The binder covered a surface of a Moraxellaceae fumarylacetoacetase-like C-terminal domain-containing protein that took in charged loops and the face of neighbouring strands. It was a 92-residue minibinder built from four helices. Structures were modelled, and every verdict on binding came from computation rather than measurement.

Target sequence: MSIRFKDEVVERVNNVYCIGRNYSEHIKELGNKAEDTPVVFLKTNTSIATDNKISLPNSNFSNDIHHEVELVIYINKDVDNISETEASSCIGGYAIGLDFTARDLQSSLKAKGLPWTLSKSFKNAGWVSSFTHGKVEKVTTIELYINDELKQVGSSEQMIFPITYLISYLSQIYGLRKGDLIFTGTPAGVGKVTQGDLLKLVLNKTMNYNIEIV

Starting binder: GLEGMTLEELIAEARKALAEARKVLAEAGVFNAGDLYDIPDSDPDAGDLREIGFYANVLAVLLIREDPSEKPLYRKAIREIRKYIASYRARQ

Backbone model:
């Protein structure tokens, strides 16, 4: 599993951090309550696909695999306890990705108070595009179309925890290492994917990526 | 109707629809995308609330872009939000 810019392979994917509940449905309102800290979970680096064809796990594993389109950040150097103001210094690039979730399994694990790992970290549980060099634009939009239908859309302005906060927080708790990826959360509109679906991911209206679920 | 509106008129309508959607979502205890995801599928409000949340996100992004080529999506999102709010409220 490799981090790449167009056709240039840079390095292997290291740790994969995923952020839950990071897209607000509100601009500040009286009585609105934000999360105090990010919800963090992991994917194995071997679960990350980069091909334009992805096979889903069969019905013995899950009958309910859902898409989650996300902005993905590549960390290009080792940092511990980096401040928010310095956090951009370790951003090597950004991409669009999919955080696939076995929702039926996730619901069962949540009901039992068990770790979510199996629902979030399975073969092909993540997908990431080629990366764009540099820092993320101040306003970054992500879109997912399935069979030409818009299914998810979001903006980085909706993030409860901005990217620099996420980097600072993760570096403090886990440490960040060269090759780490951060999936920064998904907007509303998550739903089921099935074999034969044609996915189009759009980053900033200009970068398009096509994936077939086989 | 919405078909004859300029982009500026659609922006004004979108802001109204978005504000109403956010009010409904807050009344239902939905403050983030995860709250929508956590509503049980058996909940009779789940479908309406999820559609309201989705189209609110569509309008939020459209309002960032203000792109005249997206006028059809403005009209669709405004109509869908109003439809699902009405459905949700009729059940309350």
């Amino acid at each position: 599993m490799s981090i790449r810019f167009k056709d240039e392979v840079v390095e292997r994917v290291n740790n994969v951090y995923c952020i839950g509940r990071n897209y607000s449905e509100h601009i500040k309102e009286l009585g609105n309550k934000a999360e105090d800290t990010p919800v963090v979970f992991l994917k194995t680096n071997t679960s990350i696909a980069t091909d334009n064809k992805i096979s889903l796990p069969n019905s013995n594993f899950s009958n309910d695999i859902h898409h989650e389109v996300e902005l993905v950040i590549y960390i290009n150097k080792d940092v511990d306890n980096i401040s928010e103001t310095e956090a951009s210094s370790c951003i090597g690039g950004y991409a669009i990705g999919l955080d696939f979730t076995a929702r039926d399994l996730q619901s069962s694990l949540k009901a039992k108070g068990l770790p979510w790992t199996l629902s979030k970290s399975f073969k092909n549980a993540g997908w990431v595009s080629s990366f764009t060099h540099g820092k993320v634009e101040k306003v970054t939009t992500i879109e997912l179309y399935i069979n030409d239908e818009l299914k998810q859309v979001g903006s980085s302005e909706q993030m409860i925890f901005p990217i620099t906060y996420l980097i600072s927080y993760l570096s403090q708790i886990y440490g960040l290492r060269k090759g780490d990826l951060i999936f920064t959360g998904t907007p509303a509109g998550v739903g089921k994917v099935t074999q034969g679906d044609l996915l189009k991911l759009v980053l900033n209206k200009t970068m398009n990526y096509n994936i077939e679920i086989v | 109707g919405l078909e004859g509106m300029t982009l500026e008129e659609l922006i004004a309508e979108a802001r109204k629809a978005l504000a109403e959607a956010r009010k409904v979502l807050a009344e239902a205890g939905v403050f983030n995308a995860g709250d929508l995801y956590d509503i049980p599928d058996s909940d009779p409000d789940a479908g309406d609330l999820r559609e309201i949340g989705f189209y609110a996100n569509v309008l939020a992004v459209l309002l960032i872009r203000e792109d005249p080529s997206e006028k059809p999506l403005y009209r669709k999102a405004i109509r869908e939000i109003r439809k699902y709010i009405a459905s949700y409220r009729a059940r309350q």

At the start, binder Arg22 and residues 30 to 38 gripped the target loop from Arg21 to His26. Helix 3 lay across the strands around target Val153, and binder Asp67 and Glu70 paired with target Lys205. Each variant was compared with the baseline, the best design at that point. Mutations always refer to the binder.

## Variant 1: F31L

The short version for F31L was that predicted binding stayed about the same. In the loop before helix 2, binder Phe31 had packed against target His26 and Asn32. Leucine gave up that packing but kept the backbone hydrogen bond to target Glu25, suggesting that the ring was dispensable. The baseline stood.

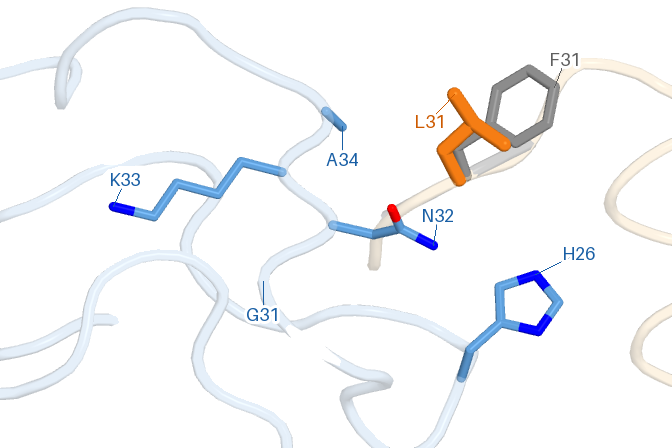
F31L near target His26 and Asn32, with the old side chain in gray, the new one in orange and target residues in blue. The close-ups each come from a single predicted structure, whose polar contacts are dashed; the description keeps to bonds found in a majority of the models.

## Variant 2: A86E

Taken alone, A86E was predicted to bind about as tightly as the baseline and was not kept. Neither residue at this helix 4 position made steady contact with the target. Binder Val30 and Phe31 lost their contacts with target His26, at no apparent cost.

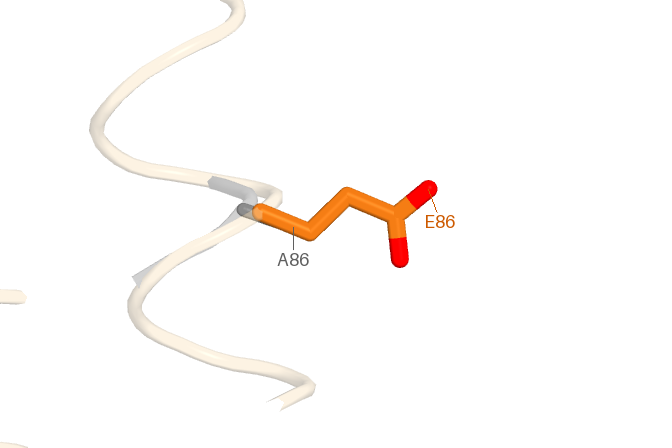
A86E, with no target residue close enough to be drawn.

## Variant 3: R22N, A33M and I64K

Swapping in R22N, A33M and I64K left a far weaker predicted binder, which was dropped. No reliable bound structure emerged. Binder Arg22, in helix 1, had held target Glu25 and His26, Ala33 had opened helix 2 against target Pro187 and Ala188, and Ile64 had only grazed the target from helix 3. Methionine may have crowded a tight site, but no mutation could be singled out.

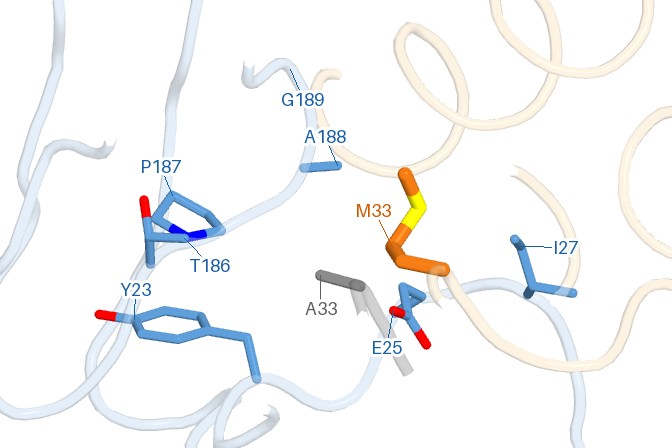
A33M among target Tyr23, Glu25, Pro187 and Ala188.

## Variant 4: N57S and E70D

With N57S and E70D, predicted affinity was higher, and this variant became the baseline. Both shortened a side chain while preserving its role: binder Ser57 in helix 3 still hydrogen-bonded to target Gln158, and Asp70 in the following loop still paired with target Lys205. Binder Asn32 traded its hydrogen bond to target Arg21 for packing, and Tyr37 stopped packing against target Arg103. These shifts did not clearly explain the gain.

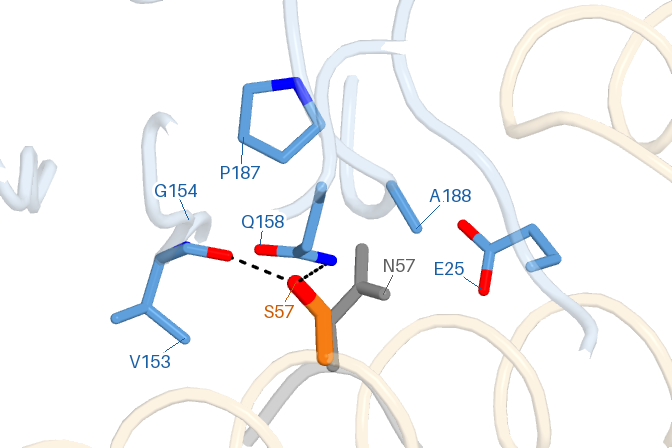
N57S near target Glu25, Val153 and Gln158.

## Variant 5: F31L

On the new baseline, F31L was predicted to improve binding, and it was carried forward. Binder Phe31 had bonded through its backbone to target Glu25 and rested on His26. Leu31 instead bonded to target Ser24 and packed against Leu30. Binder Arg22 gained a salt bridge with target Glu25, and Ala56 packed against that same glutamate. The loop seemed to have reseated, a benefit this mutation had not brought to the starting design.

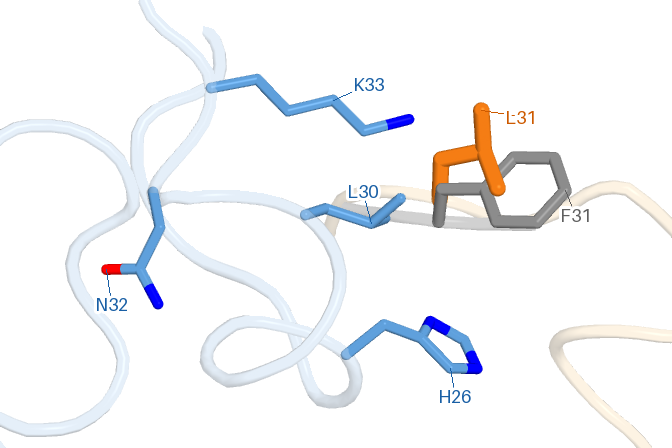
F31L near target His26 and Leu30.

## Variant 6: N32I and S57Y

The variant with N32I and S57Y was expected to bind far less tightly and was set aside. In the binder loop, Ile32 still packed against target Arg21 and added Ile160. Tyr57 replaced serine's hydrogen bond to target Gln158 with broad contact spanning target Tyr23 to Glu25, Gln158, Pro187 and Ala188. However, binder Leu31 lost its bond to target Ser24, and Val61 and Arg65 lost their packing and hydrogen bond, respectively, with target Thr141. The ring may have wedged the surfaces apart, though N32I could also have contributed.

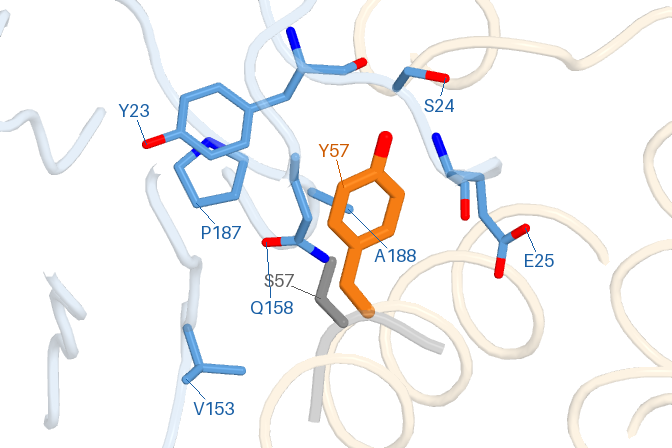
S57Y among target Tyr23, Ser24, Glu25, Gln158 and Pro187.

## Variant 7: R22K and R65N

Introducing R22K and R65N weakened predicted binding sharply, so the baseline stayed. The binder could not be placed with confidence. Its Arg22 had engaged target Glu25, while Arg65, at the end of helix 3, had hydrogen-bonded to target Thr141, paired with Glu143 and packed against Lys205. Lysine retained a positive charge, whereas asparagine offered neither arginine's charge nor its reach, making R65N the likelier cause.

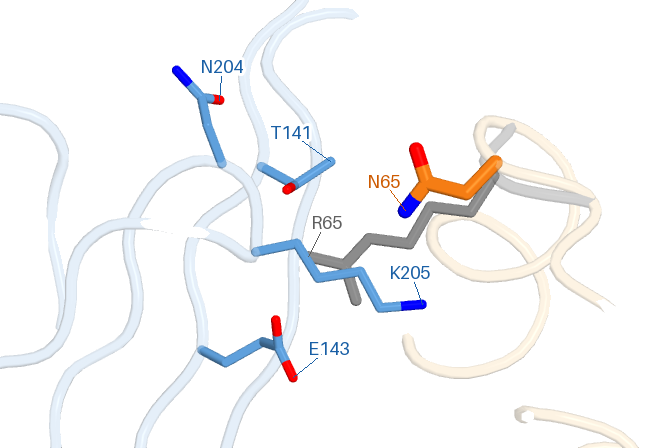
R65N laid onto the earlier design's pose, near target Thr141, Glu143 and Lys205.

## Variant 8: A33G

For A33G, predicted affinity was much lower, and the mutation was discarded. Glycine kept the backbone bond to target Tyr23 but lost alanine's packing against target Pro187 and Ala188. The links from binder Arg22 to target Glu25 and from binder Leu31 to target Ser24 also disappeared. Removing the methyl group probably left a gap and loosened the start of helix 2.

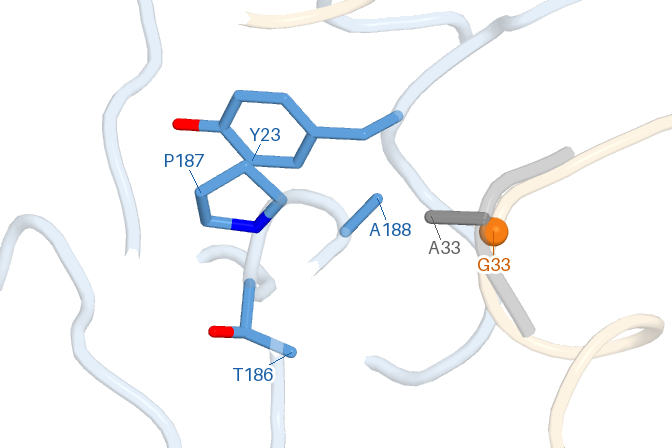
A33G near target Tyr23, Pro187 and Ala188.

## Variant 9: V30I

In short, V30I made little difference to predicted binding and was not adopted. This binder loop position bonded to target His26 through its backbone both before and after, so the extra carbon apparently had little to do.

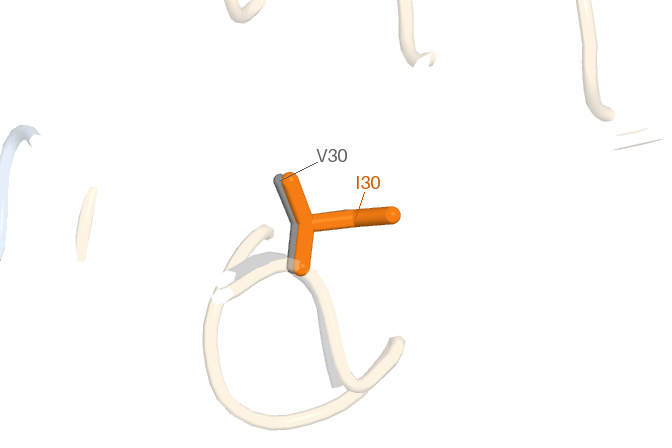
V30I, with no target residue near enough to be shown.

## Variant 10: R22K

On its own, R22K was predicted to bind about as well as the baseline, which was retained. Lysine still packed against target Glu25 but lost arginine's salt bridge and hydrogen bond there, gaining a backbone bond to target His26. Binder Ala56 also came off target Glu25. This tolerance pointed to R65N, alone or in combination, as the problem in variant 7.

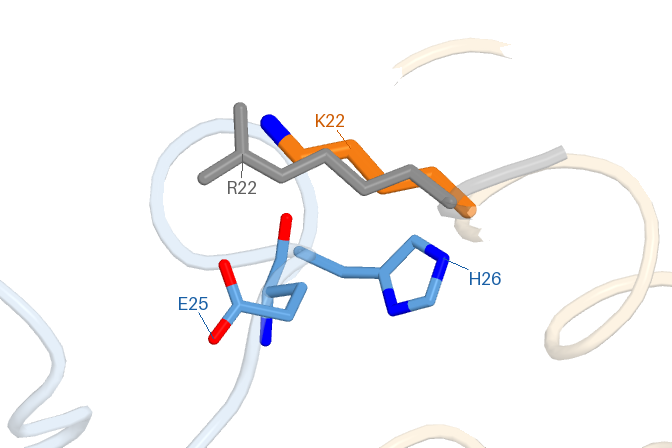
R22K beside target Glu25 and His26.

## Variant 11: A33D, G34A and D70E

Swapping in A33D, G34A and D70E gave a stronger predicted binder and a new baseline. Binder Asp33 kept the backbone bond to target Tyr23, packed against Tyr23 and Ala188 rather than Pro187, and hydrogen-bonded to the Ala188 backbone. That bond may have offset the nearby like charge of target Glu25. Binder Ala34 packed against target Arg21, which glycine had only brushed, and the restored Glu70 added packing to its salt bridge with target Lys205.

Binder Leu31 also settled on target His26 and Asn32 bonded to the backbone of target Arg21, while Val61 lost contact with target Ser155. Credit could not be divided among the mutations.

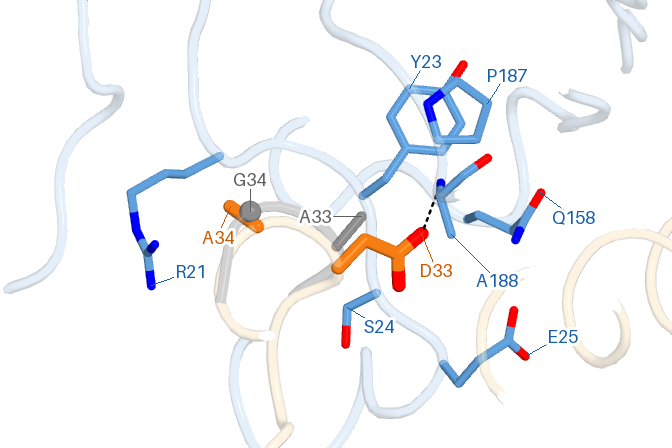
A33D and G34A near target Arg21, Tyr23, Glu25 and Ala188.

## Variant 12: D33E and E70D

With D33E and E70D, predicted affinity was lower, and neither was kept. Binder Glu33 reached target Arg21, Asn22, Thr186 and Pro187 but lost the bond to Ala188. Binder Arg22 and Leu31 lost their contacts with target His26, and Asn32 shifted its bond off the backbone of target Arg21. Asp70 kept the salt bridge to target Lys205 without the packing. Since Asp70 had served in earlier baselines, excess length at position 33 seemed the likelier cause, though it was not isolated.

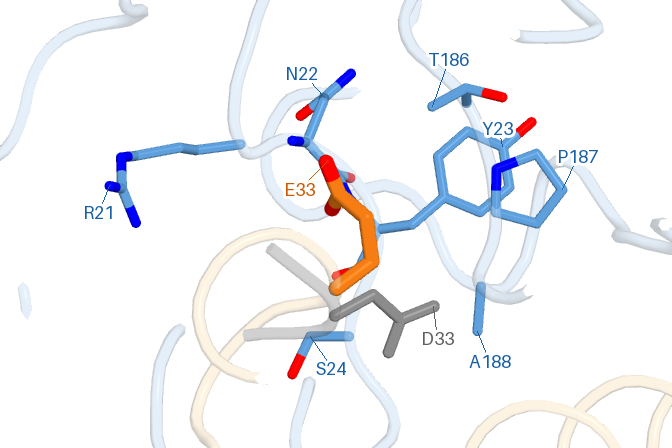
D33E among target Arg21, Asn22, Tyr23 and Pro187.

## Variant 13: A26T, E70L and L73K

The verdict on A26T, E70L and L73K was much worse predicted binding, and the variant was dropped. Binder position 26, in helix 1, only skimmed target His26 either way. Leu70 abandoned target Lys205, and Lys73 in helix 4 gave up leucine's packing against target Leu150, merely grazing Tyr145. Binder Arg65 also lost its salt bridge with target Glu143, while Leu31 and Val61 lost packing. Removing a charge pair and a hydrophobic contact together plausibly unsettled this end of the interface.

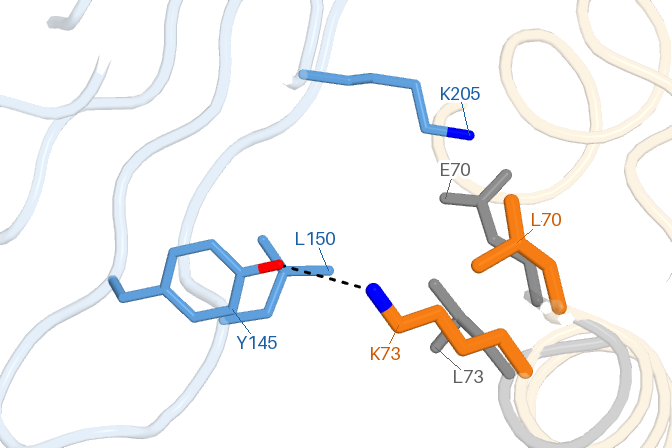
E70L and L73K near target Tyr145, Leu150 and Lys205.

## Variant 14: A26R and V61T

Together, A26R and V61T were expected to bind about as tightly as the baseline and were not carried forward. Binder Arg26 reached further than alanine, packing against target His26 and forming a salt bridge with Glu29. In helix 3, Thr61 kept valine's packing against target Thr141 and Val153 but lost Gly154. The effects may have cancelled, or both may have been small.

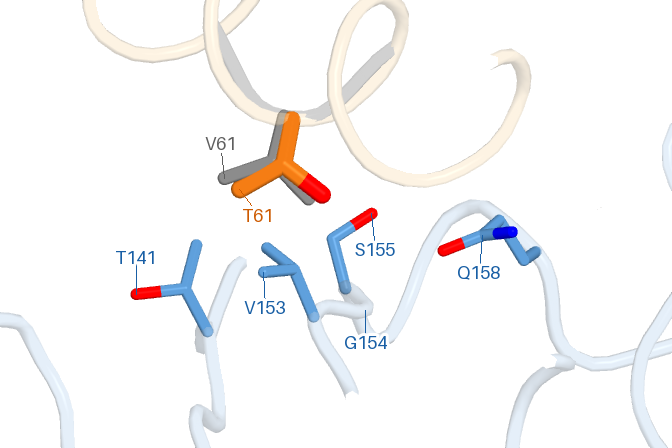
V61T near target Thr141, Val153 and Gly154.

## Variant 15: D67G

Swapping in D67G left a weaker predicted binder, so the baseline remained. In the loop after helix 3, glycine lost aspartate's salt bridge with target Lys205, and binder Arg65 lost its hydrogen bond to target Thr141. The acid may have both held the lysine and steadied the nearby arginine.

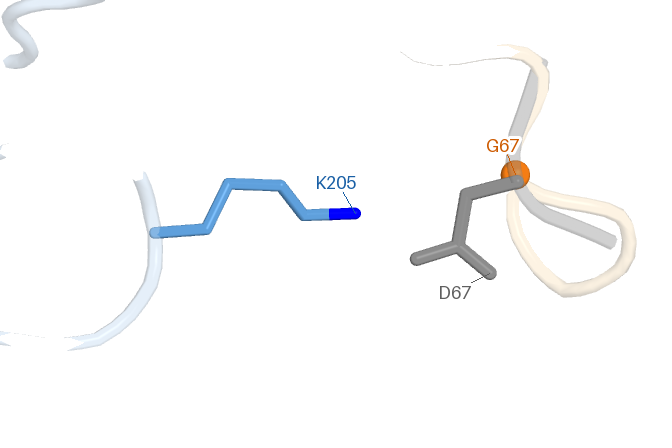
D67G near target Lys205.

## The final design and what the target wants

The best design was variant 11, with a confidently modelled interface and far better predicted binding than the start. It carried F31L, A33D, G34A and N57S, with position 70 back at glutamate.

Final binder: GLEGMTLEELIAEARKALAEARKVLAEAGVLNDADLYDIPDSDPDAGDLREIGFYASVLAVLLIREDPSEKPLYRKAIREIRKYIASYRARQ

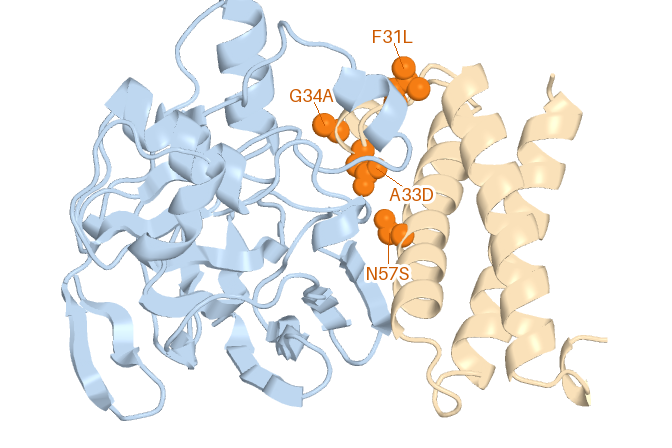
The final complex, with the target in pale blue, the binder in pale orange and side chains that differ from the start as orange spheres.

At the target loop from Arg21 to His26, the predictions favored a close fit supported by backbone hydrogen bonds. Binder position 33 suited a short side chain, alanine or aspartate, and did poorly as glycine or in variants carrying glutamate or methionine. Leu31 was predicted to help once Ser57 and Asp70 were present, Ala34 packed against target Arg21, and position 22 accepted arginine or lysine. Binder Asp35 and Asp38 paired with target Arg21 but were never varied.

Across the strands, the favored design placed binder Phe54, Val58, Val61 and Leu73 against target Leu150 to Gly154, with a small polar residue at position 57 for target Gln158. Beyond them, the predictions favored binder Arg65 for target Thr141 and Glu143, and acids at positions 67 and 70 for target Lys205. They argued against removing those charges, putting a charge at position 73 or adding bulk at position 57, although most of that evidence came from combined mutations.